Redesigning a minibinder against a DUF469 family protein

The target was a DUF469 family protein from Pseudomonadota, possibly a single domain of it. Its binding site centred on a glycine-rich strand with an exposed backbone edge, flanked by an acidic helix and a largely hydrophobic sheet face.

Target sequence: MAKQRSRRLRKKLYTGEFVVLGFEFSCTLAMESETEIDALVESFTAFIEDRNLLLGGGVNSTSFGGFVVAAGRYDSPSEDDRAAVQKWLSEQAKCSDVVVSELADINQSE

Starting binder, 79 residues: PGRFFMTRFEDYEDSEEIRNLFRETVDTFEELAENGTREEFRETIEEFKEEVEELEPEMSSEARYEFEMMFKFAEYFNQ

Here is the predicted structure of the unmutated complex.
């Protein structure tokens, strides 16, 4: 067929051709040291990885937030994953005001 | 200010060069999040995208996805 796209062109257009569902999370922290922040990030990252999810975001002594996607392109986080994140963060003594968003296409930031 | 963080994936069957690039890129983003400007961070994102693009033909589909997500996380952080 004469409408074959080049591999490079398909790659450039690929951003936004597939829906990648994810959810955001945020909470308020009362961290008192870099050591406490390190421990939180390390344990939350391990928790996320155990559910076959990917995580990225930002943290400081008063704020923790980011978003979560599935580890594979053709997968999505589930409602169970959202609930697990809500519960995990809420169980942290120094986390408060936990918010976990609904699933949405992360490419809709446009 | 804040610290950038993300999951560090491992153990796909990609070459050491590809795994080292991922690690180097995340390490650089972490450093710039604390010590750089938003413009420096954005420029560095674009520089690493070009480097990743050159190696992409040699990457597994898993690695390609995870690099794509890494850049989305970095852009989210830097907005």

All structures and effects on binding described here were computed, not measured.

The binder's first strand ran along that edge, with Arg3, Phe5 and the adjoining Thr7 making backbone hydrogen bonds to target Val59, Gly57 and Leu55. Its third helix laid Tyr65, Met69, Phe73, Tyr76 and Phe77 across the sheet and nearby loops. Each mutant was made from the best design so far, the incumbent, and compared with it.

With Arg3 to Lys, Glu56 to Arg, Phe73 to Tyr and Phe77 to Ile applied to the binder, predicted binding fell sharply. Lys3 kept the salt bridges to target Glu34 and Asp38 but left Ile37, and Tyr73 lost target Leu54 and Leu55. Ile77 moved from target Gly58 to Gly57, while Arg56 made no lasting contact. Thinner hydrophobic packing was a plausible cause.

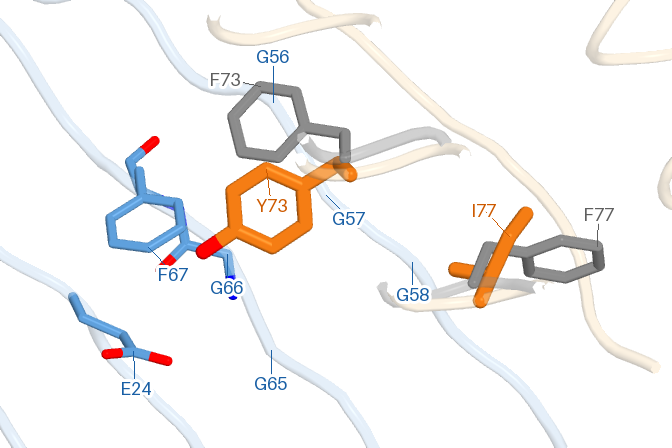
Phe73 to Tyr and Phe77 to Ile near target Gly56, Gly58 and Phe67, with old side chains gray, new ones orange and target residues blue. In every panel, a dashed line is a polar contact in that particular model; the text counts only contacts that most of the models share.

Put simply, Met6 to Phe with Lys72 to Tyr made the modelled binder stick much less tightly. Position 6 stayed marginal, and Tyr72 traded a hydrogen bond with target Asn107 for one to the Ile106 backbone. Binder Thr7 and Phe73 left target Leu54, and new contacts elsewhere apparently did not compensate.

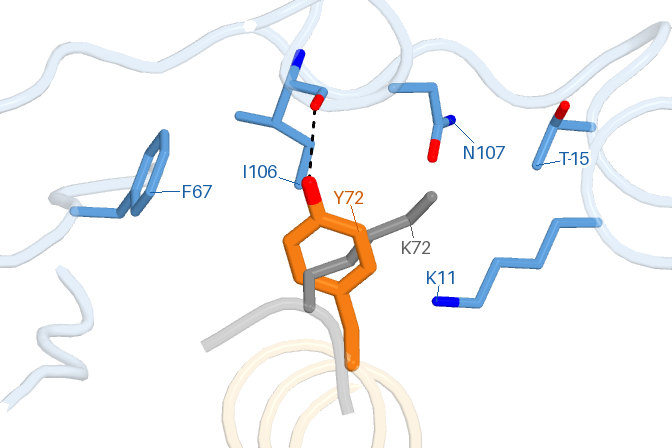
Lys72 to Tyr beside target Phe67, Ile106 and Asn107.

According to the prediction, the mutant with Arg3 to Lys, Glu53 to Arg, Glu68 to Asp and Phe73 to Tyr bound far worse than the incumbent. Asp68, one methylene shorter, lost the salt bridge to target Arg73. Lys3 again left target Ile37, and Tyr73 again left target Leu54, despite gaining a hydrogen bond to the Phe67 backbone. Arg53 only grazed the surface.

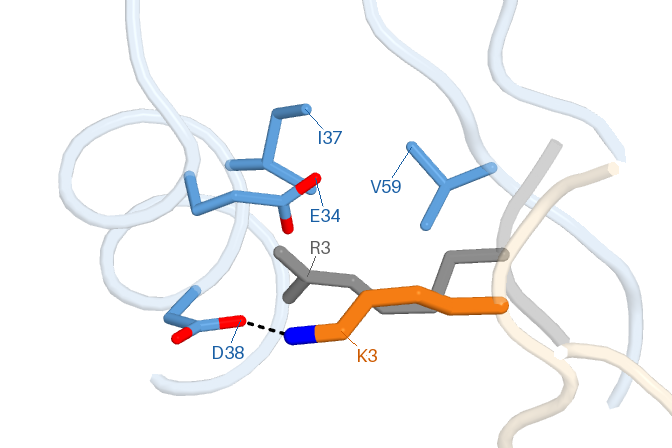
Arg3 to Lys facing target Glu34, Ile37 and Asp38.

The complex bearing Phe5 to Met and Phe77 to Gln was predicted to be far looser. Phe5 had sat among target Val41, Leu55, Val59 and Phe64 while covering Gly57 and Gly58. Methionine kept all but Gly58, and Gln77 also ceased to rest on that residue. Glycines leave backbone exposed, and flat rings probably covered it better.

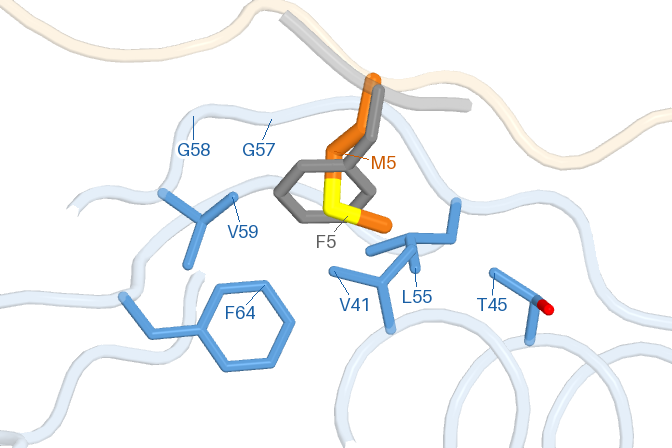
Phe5 to Met among target Val41, Leu55, Gly58 and Phe64.

The next replacements were Pro1 to Ser and Lys72 to Phe, and the computed hold on the target was tighter. Ser1 kept the backbone hydrogen bond to target Asn60. Phe72 gave up the bond to target Asn107 but lay against Phe67 as well as Ile106, and binder Tyr76 gained a hydrogen bond to target Glu24. The added aromatic packing may have helped, though neither replacement was tested alone. Both were carried forward.

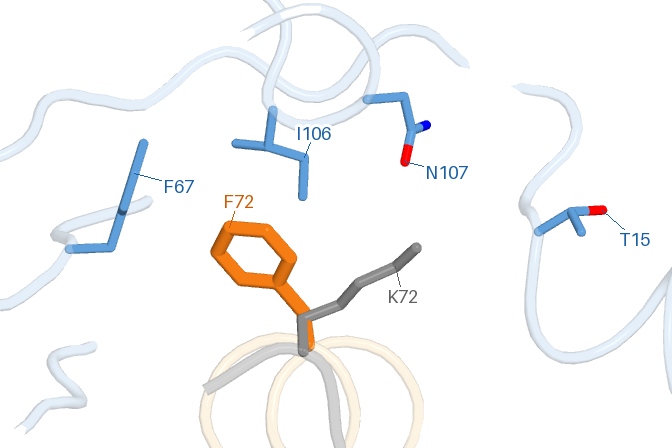
Lys72 to Phe beside target Phe67, Ile106 and Asn107.

What Arg3 to Leu and Glu56 to Tyr did to this new incumbent was lower its predicted affinity. Leucine could not form the salt bridge to target Asp38, and the backbone pairing of position 3 with target Val59 went too. The binder shifted, its Gly2 taking over that pairing and its Phe5 leaving target Val41 and Leu55. Tyr56 remained peripheral.

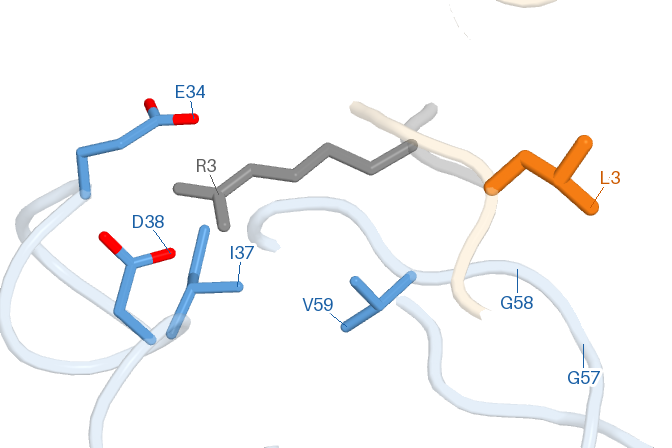
Arg3 to Leu near target Ile37, Asp38 and Val59.

When Phe5 to Lys and Glu56 to Ala were applied, predicted binding went down. Lys5 kept the backbone bond to target Gly57 but packed only against Val41, as might be expected of a charged side chain in a hydrophobic pocket. Position 56 had little contact to lose.

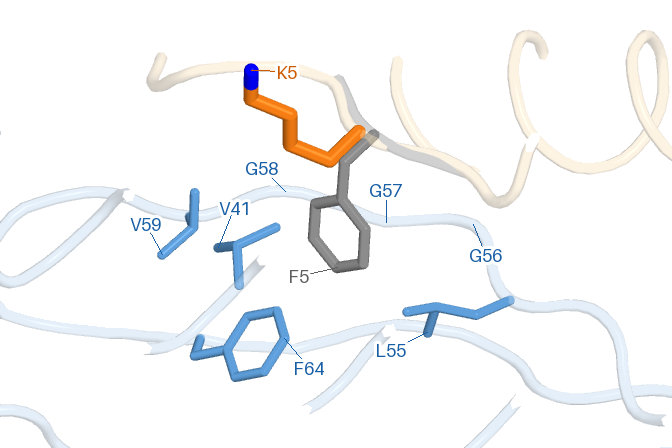
Phe5 to Lys among target Val41, Leu55, Val59 and Phe64.

Together, Gly2 to Asn, Phe9 to Lys, Phe48 to Tyr and Glu62 to Gln made the modelled binder stick more tightly. Asn2 hydrogen-bonded to target Asn60 as binder Ser1 let go of it, and Gln62 reached the backbone of target Ala71. Lys9 leaned on target Leu54 as the phenylalanine had, and Tyr48 made no stable contact. The new hydrogen bonds were a plausible explanation, but the credit could not be divided. All four replacements entered the incumbent.

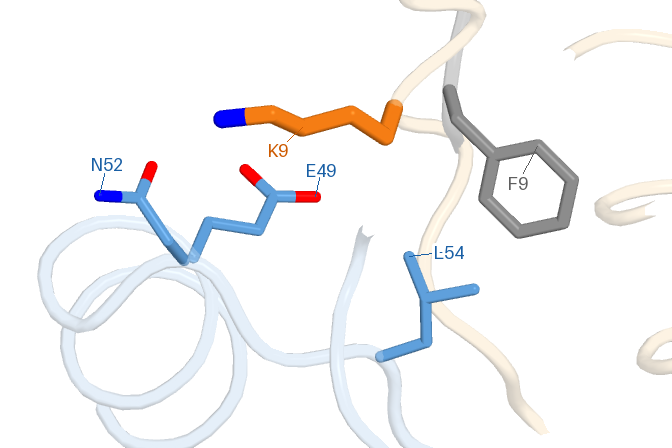
Phe9 to Lys near target Glu49, Asn52 and Leu54.

The mutant with Asn2 to His, Phe5 to Gln, Thr7 to Leu and Phe73 to Trp was predicted to bind far worse than the incumbent. It could not be placed reliably on the target, so contacts offered no explanation. A polar glutamine in place of the pocket-filling ring was one suspect.

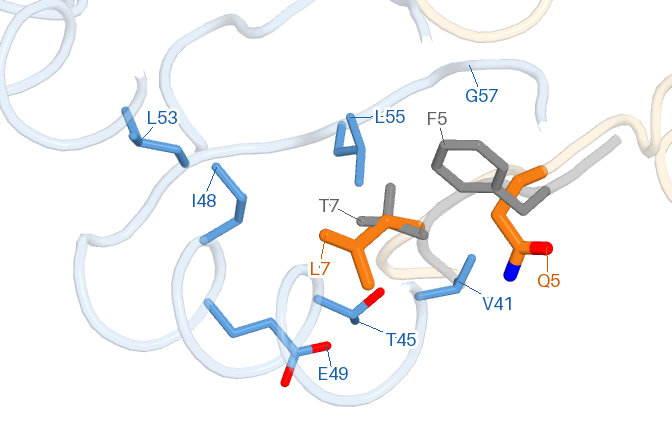
Phe5 to Gln and Thr7 to Leu, with target Val41, Thr45 and Leu55.

With Phe5 to Leu and Tyr76 to Arg, the computed complex was looser. Leu5 no longer reached target Leu55 or Gly58, suggesting that hydrophobicity alone was not enough. Arg76 found the backbone of target Ile106 but surrendered the tyrosine's contacts with Glu24 and Gly66.

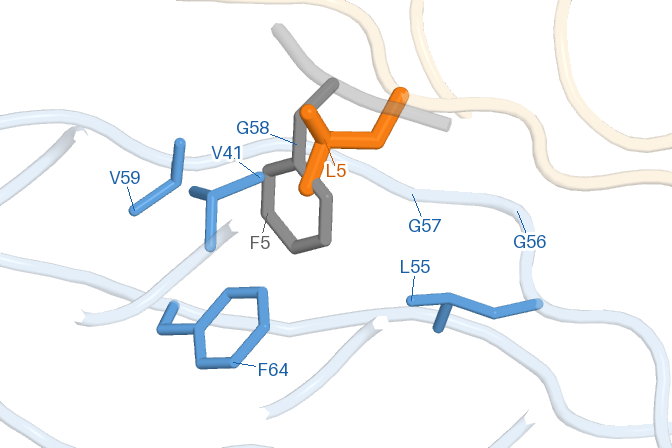
Phe5 to Leu among target Val41, Leu55, Gly58 and Phe64.

For Tyr65 to Glu with Glu68 to Asp, the predicted effect was a much looser hold. Tyr65 had spanned target Val20, Leu54 and Ala71 through Arg73, with a hydrogen bond to the Ala70 backbone, and glutamate retained only Arg73. Asp68 again lost its salt bridge and the binder shifted. Extra negative charge near the target arginine seemed no substitute for shape and reach.

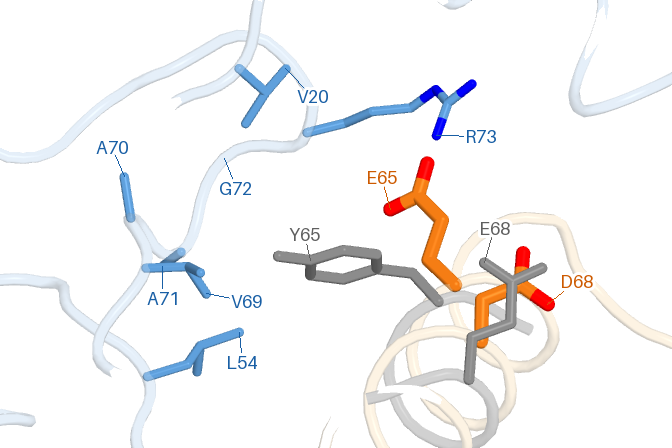
Tyr65 to Glu and Glu68 to Asp beside target Val20, Ala70 and Arg73.

Arg3 to Asp and Phe73 to Val greatly lowered the expected affinity. Asp3 kept its backbone pairing but exchanged two salt bridges for a like charge near target Asp38, presumably a repulsive one. The smaller Val73 lost target Leu54 and Leu55, and in the shifted pose binder Thr7 lost its packing too.

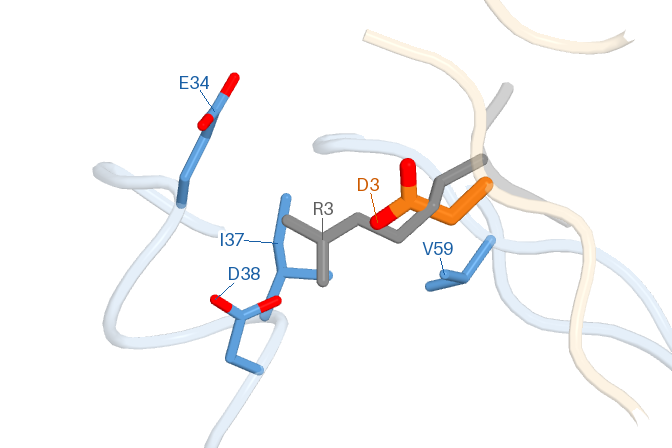
Arg3 to Asp facing target Glu34 and Asp38.

Once Arg3 to His, Met6 to Val, Ser61 to Gly and Phe73 to Thr were introduced, computed binding dropped. His3 offered a hydrogen bond to target Glu34 in place of the salt bridges, and Thr73, like valine, missed target Leu54 and Leu55. Val6 picked up target Gly56 and Gly61 stayed marginal, but the binder again moved and its Thr7 came unpacked.

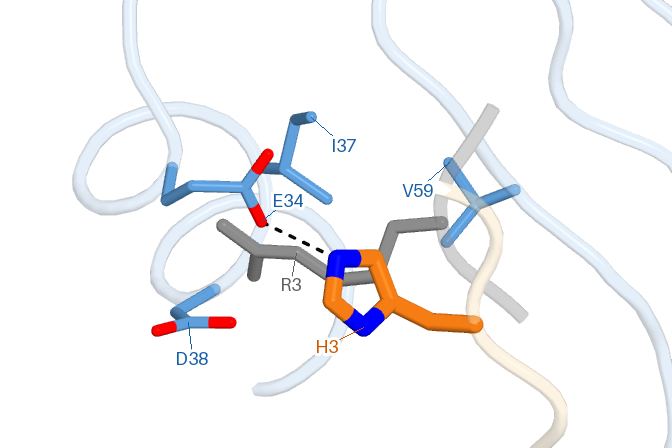
Arg3 to His near target Glu34, Asp38 and Val59.

Arg8 to Ala with Phe73 to Met left the binder sticking less tightly in the model. Position 8 only brushed the target in either form. Met73 gained target Val69 but lost Leu54, as did binder Thr7 and Met69, so a flexible chain may have supported this patch less well than the ring.

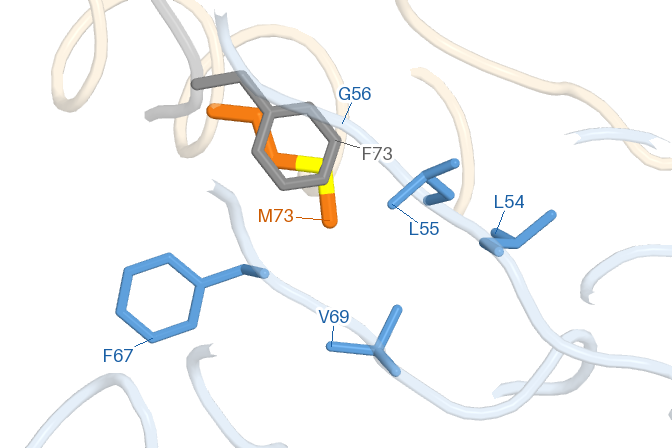
Phe73 to Met over target Leu54, Phe67 and Val69.

By the prediction, the mutant carrying Phe5 to Ile and Phe77 to Leu bound far worse than the incumbent. Ile5 still touched the pocket's four hydrophobic residues but no longer covered target Gly57 and Gly58, whereas Leu77 kept its contact with Gly58. Binder Thr7 and Met69 also lost packing. This again suggested a preference for a flat ring at position 5.

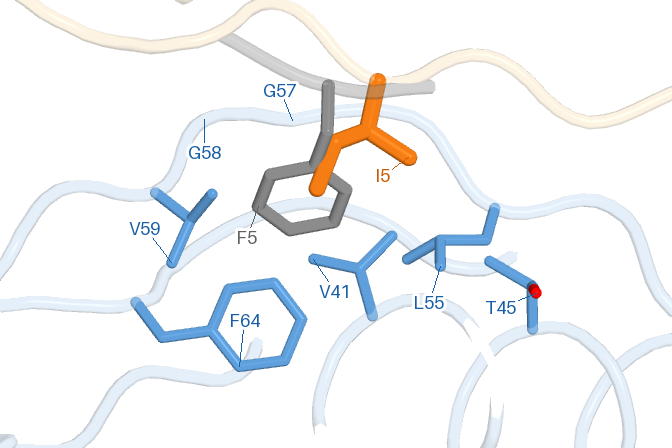
Phe5 to Ile among target Val41, Gly57, Gly58 and Phe64.

The complex bearing Met6 to Tyr, Ser15 to Asn, Ser61 to Pro and Tyr65 to Phe was expected to be much looser. Lacking the hydroxyl, Phe65 lost the hydrogen bond to target Ala70, along with packing against Leu54 and Ala71. The other three positions made little or no contact, though effects on the binder's own fold could not be excluded.

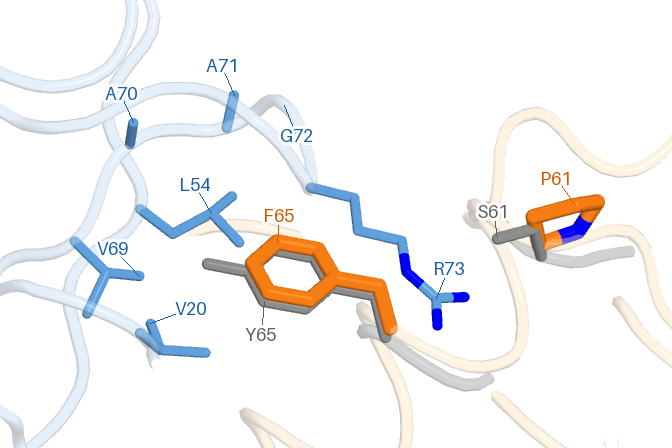
Tyr65 to Phe and Ser61 to Pro near target Ala70, Ala71 and Arg73.

The replacements Asn2 to Glu, Phe4 to Trp, Phe5 to Leu and Tyr65 to Trp gave a far weaker predicted hold. Glu2 lost the hydrogen bond to target Asn60, Trp4 stayed marginal, and Leu5 packed only against target Val41 and Leu55. Trp65 bonded to the backbone of target Ala70 and Ala71 but left Leu54. The underfilled pocket probably contributed.

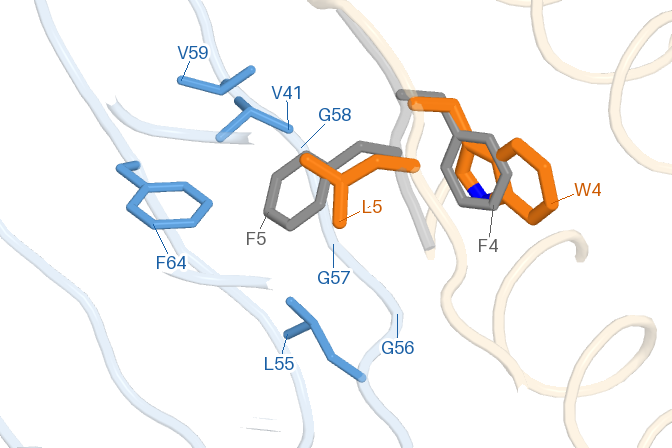
Phe5 to Leu and Phe4 to Trp near target Val41, Leu55 and Gly57.

Thr7 to Ile, Ser61 to Glu, Phe72 to Leu and Phe73 to Trp left predicted affinity about unchanged. Ile7 added target Thr45 and Ile48 but gave up a hydrogen bond to Leu55, and Glu61 bonded to target Tyr74. Trp73 kept the phenylalanine's contacts and added target Val69 and bonds to the Gly56 and Phe67 backbone. Against that, Leu72 lost target Ile106, and binder Tyr65 and Met69 left target Leu54. Gains and losses may have cancelled, and the incumbent stayed.

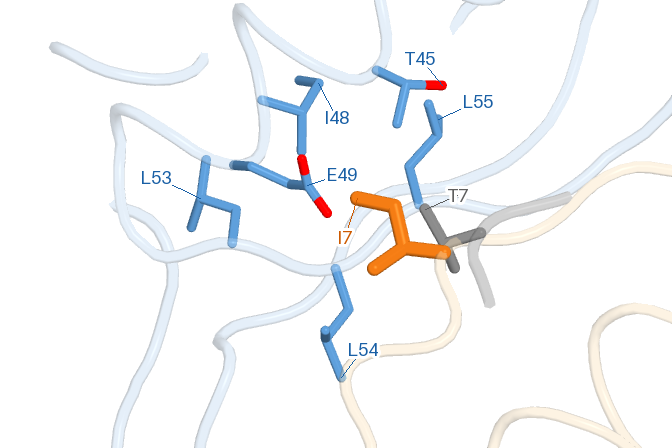
Thr7 to Ile beside target Thr45, Ile48 and Leu55.

The best design overall therefore carried Pro1 to Ser, Gly2 to Asn, Phe9 to Lys, Phe48 to Tyr, Glu62 to Gln and Lys72 to Phe. It was predicted to bind far better than the starting binder, with a confidently modelled interface.

Final sequence: SNRFFMTRKEDYEDSEEIRNLFRETVDTFEELAENGTREEFRETIEEYKEEVEELEPEMSSQARYEFEMMFFFAEYFNQ

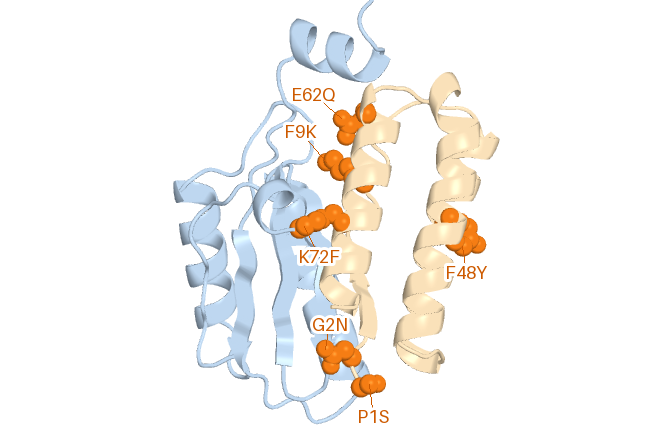
The final complex, with the target pale blue, the binder pale orange and side chains that differ from the start as orange spheres.

Because replacements always came in groups, the preferences at single positions remained inferences. The predictions favored a binder strand paired with the target's exposed edge, with Arg3 reaching target Glu34 and Asp38, Phe5 filling the pocket over the glycines, and position 7 maintaining the backbone pairing. On the binder's helix they favored Tyr65, with both ring and hydroxyl, Glu68 long enough to reach target Arg73, and a hydrophobic face of Met69, Phe72, Phe73, Tyr76 and Phe77. Neutral hydrogen-bonding side chains at binder positions 2 and 62 appeared to suit the rim.

The predictions disfavored designs with an aliphatic, polar or charged residue at binder position 5, any tested substitute for Arg3 or Tyr65, or a shorter acid at 68. They also disfavored residues at binder position 73 that let go of target Leu54, and tryptophan was the only alternative there to appear in a mutant that matched the incumbent.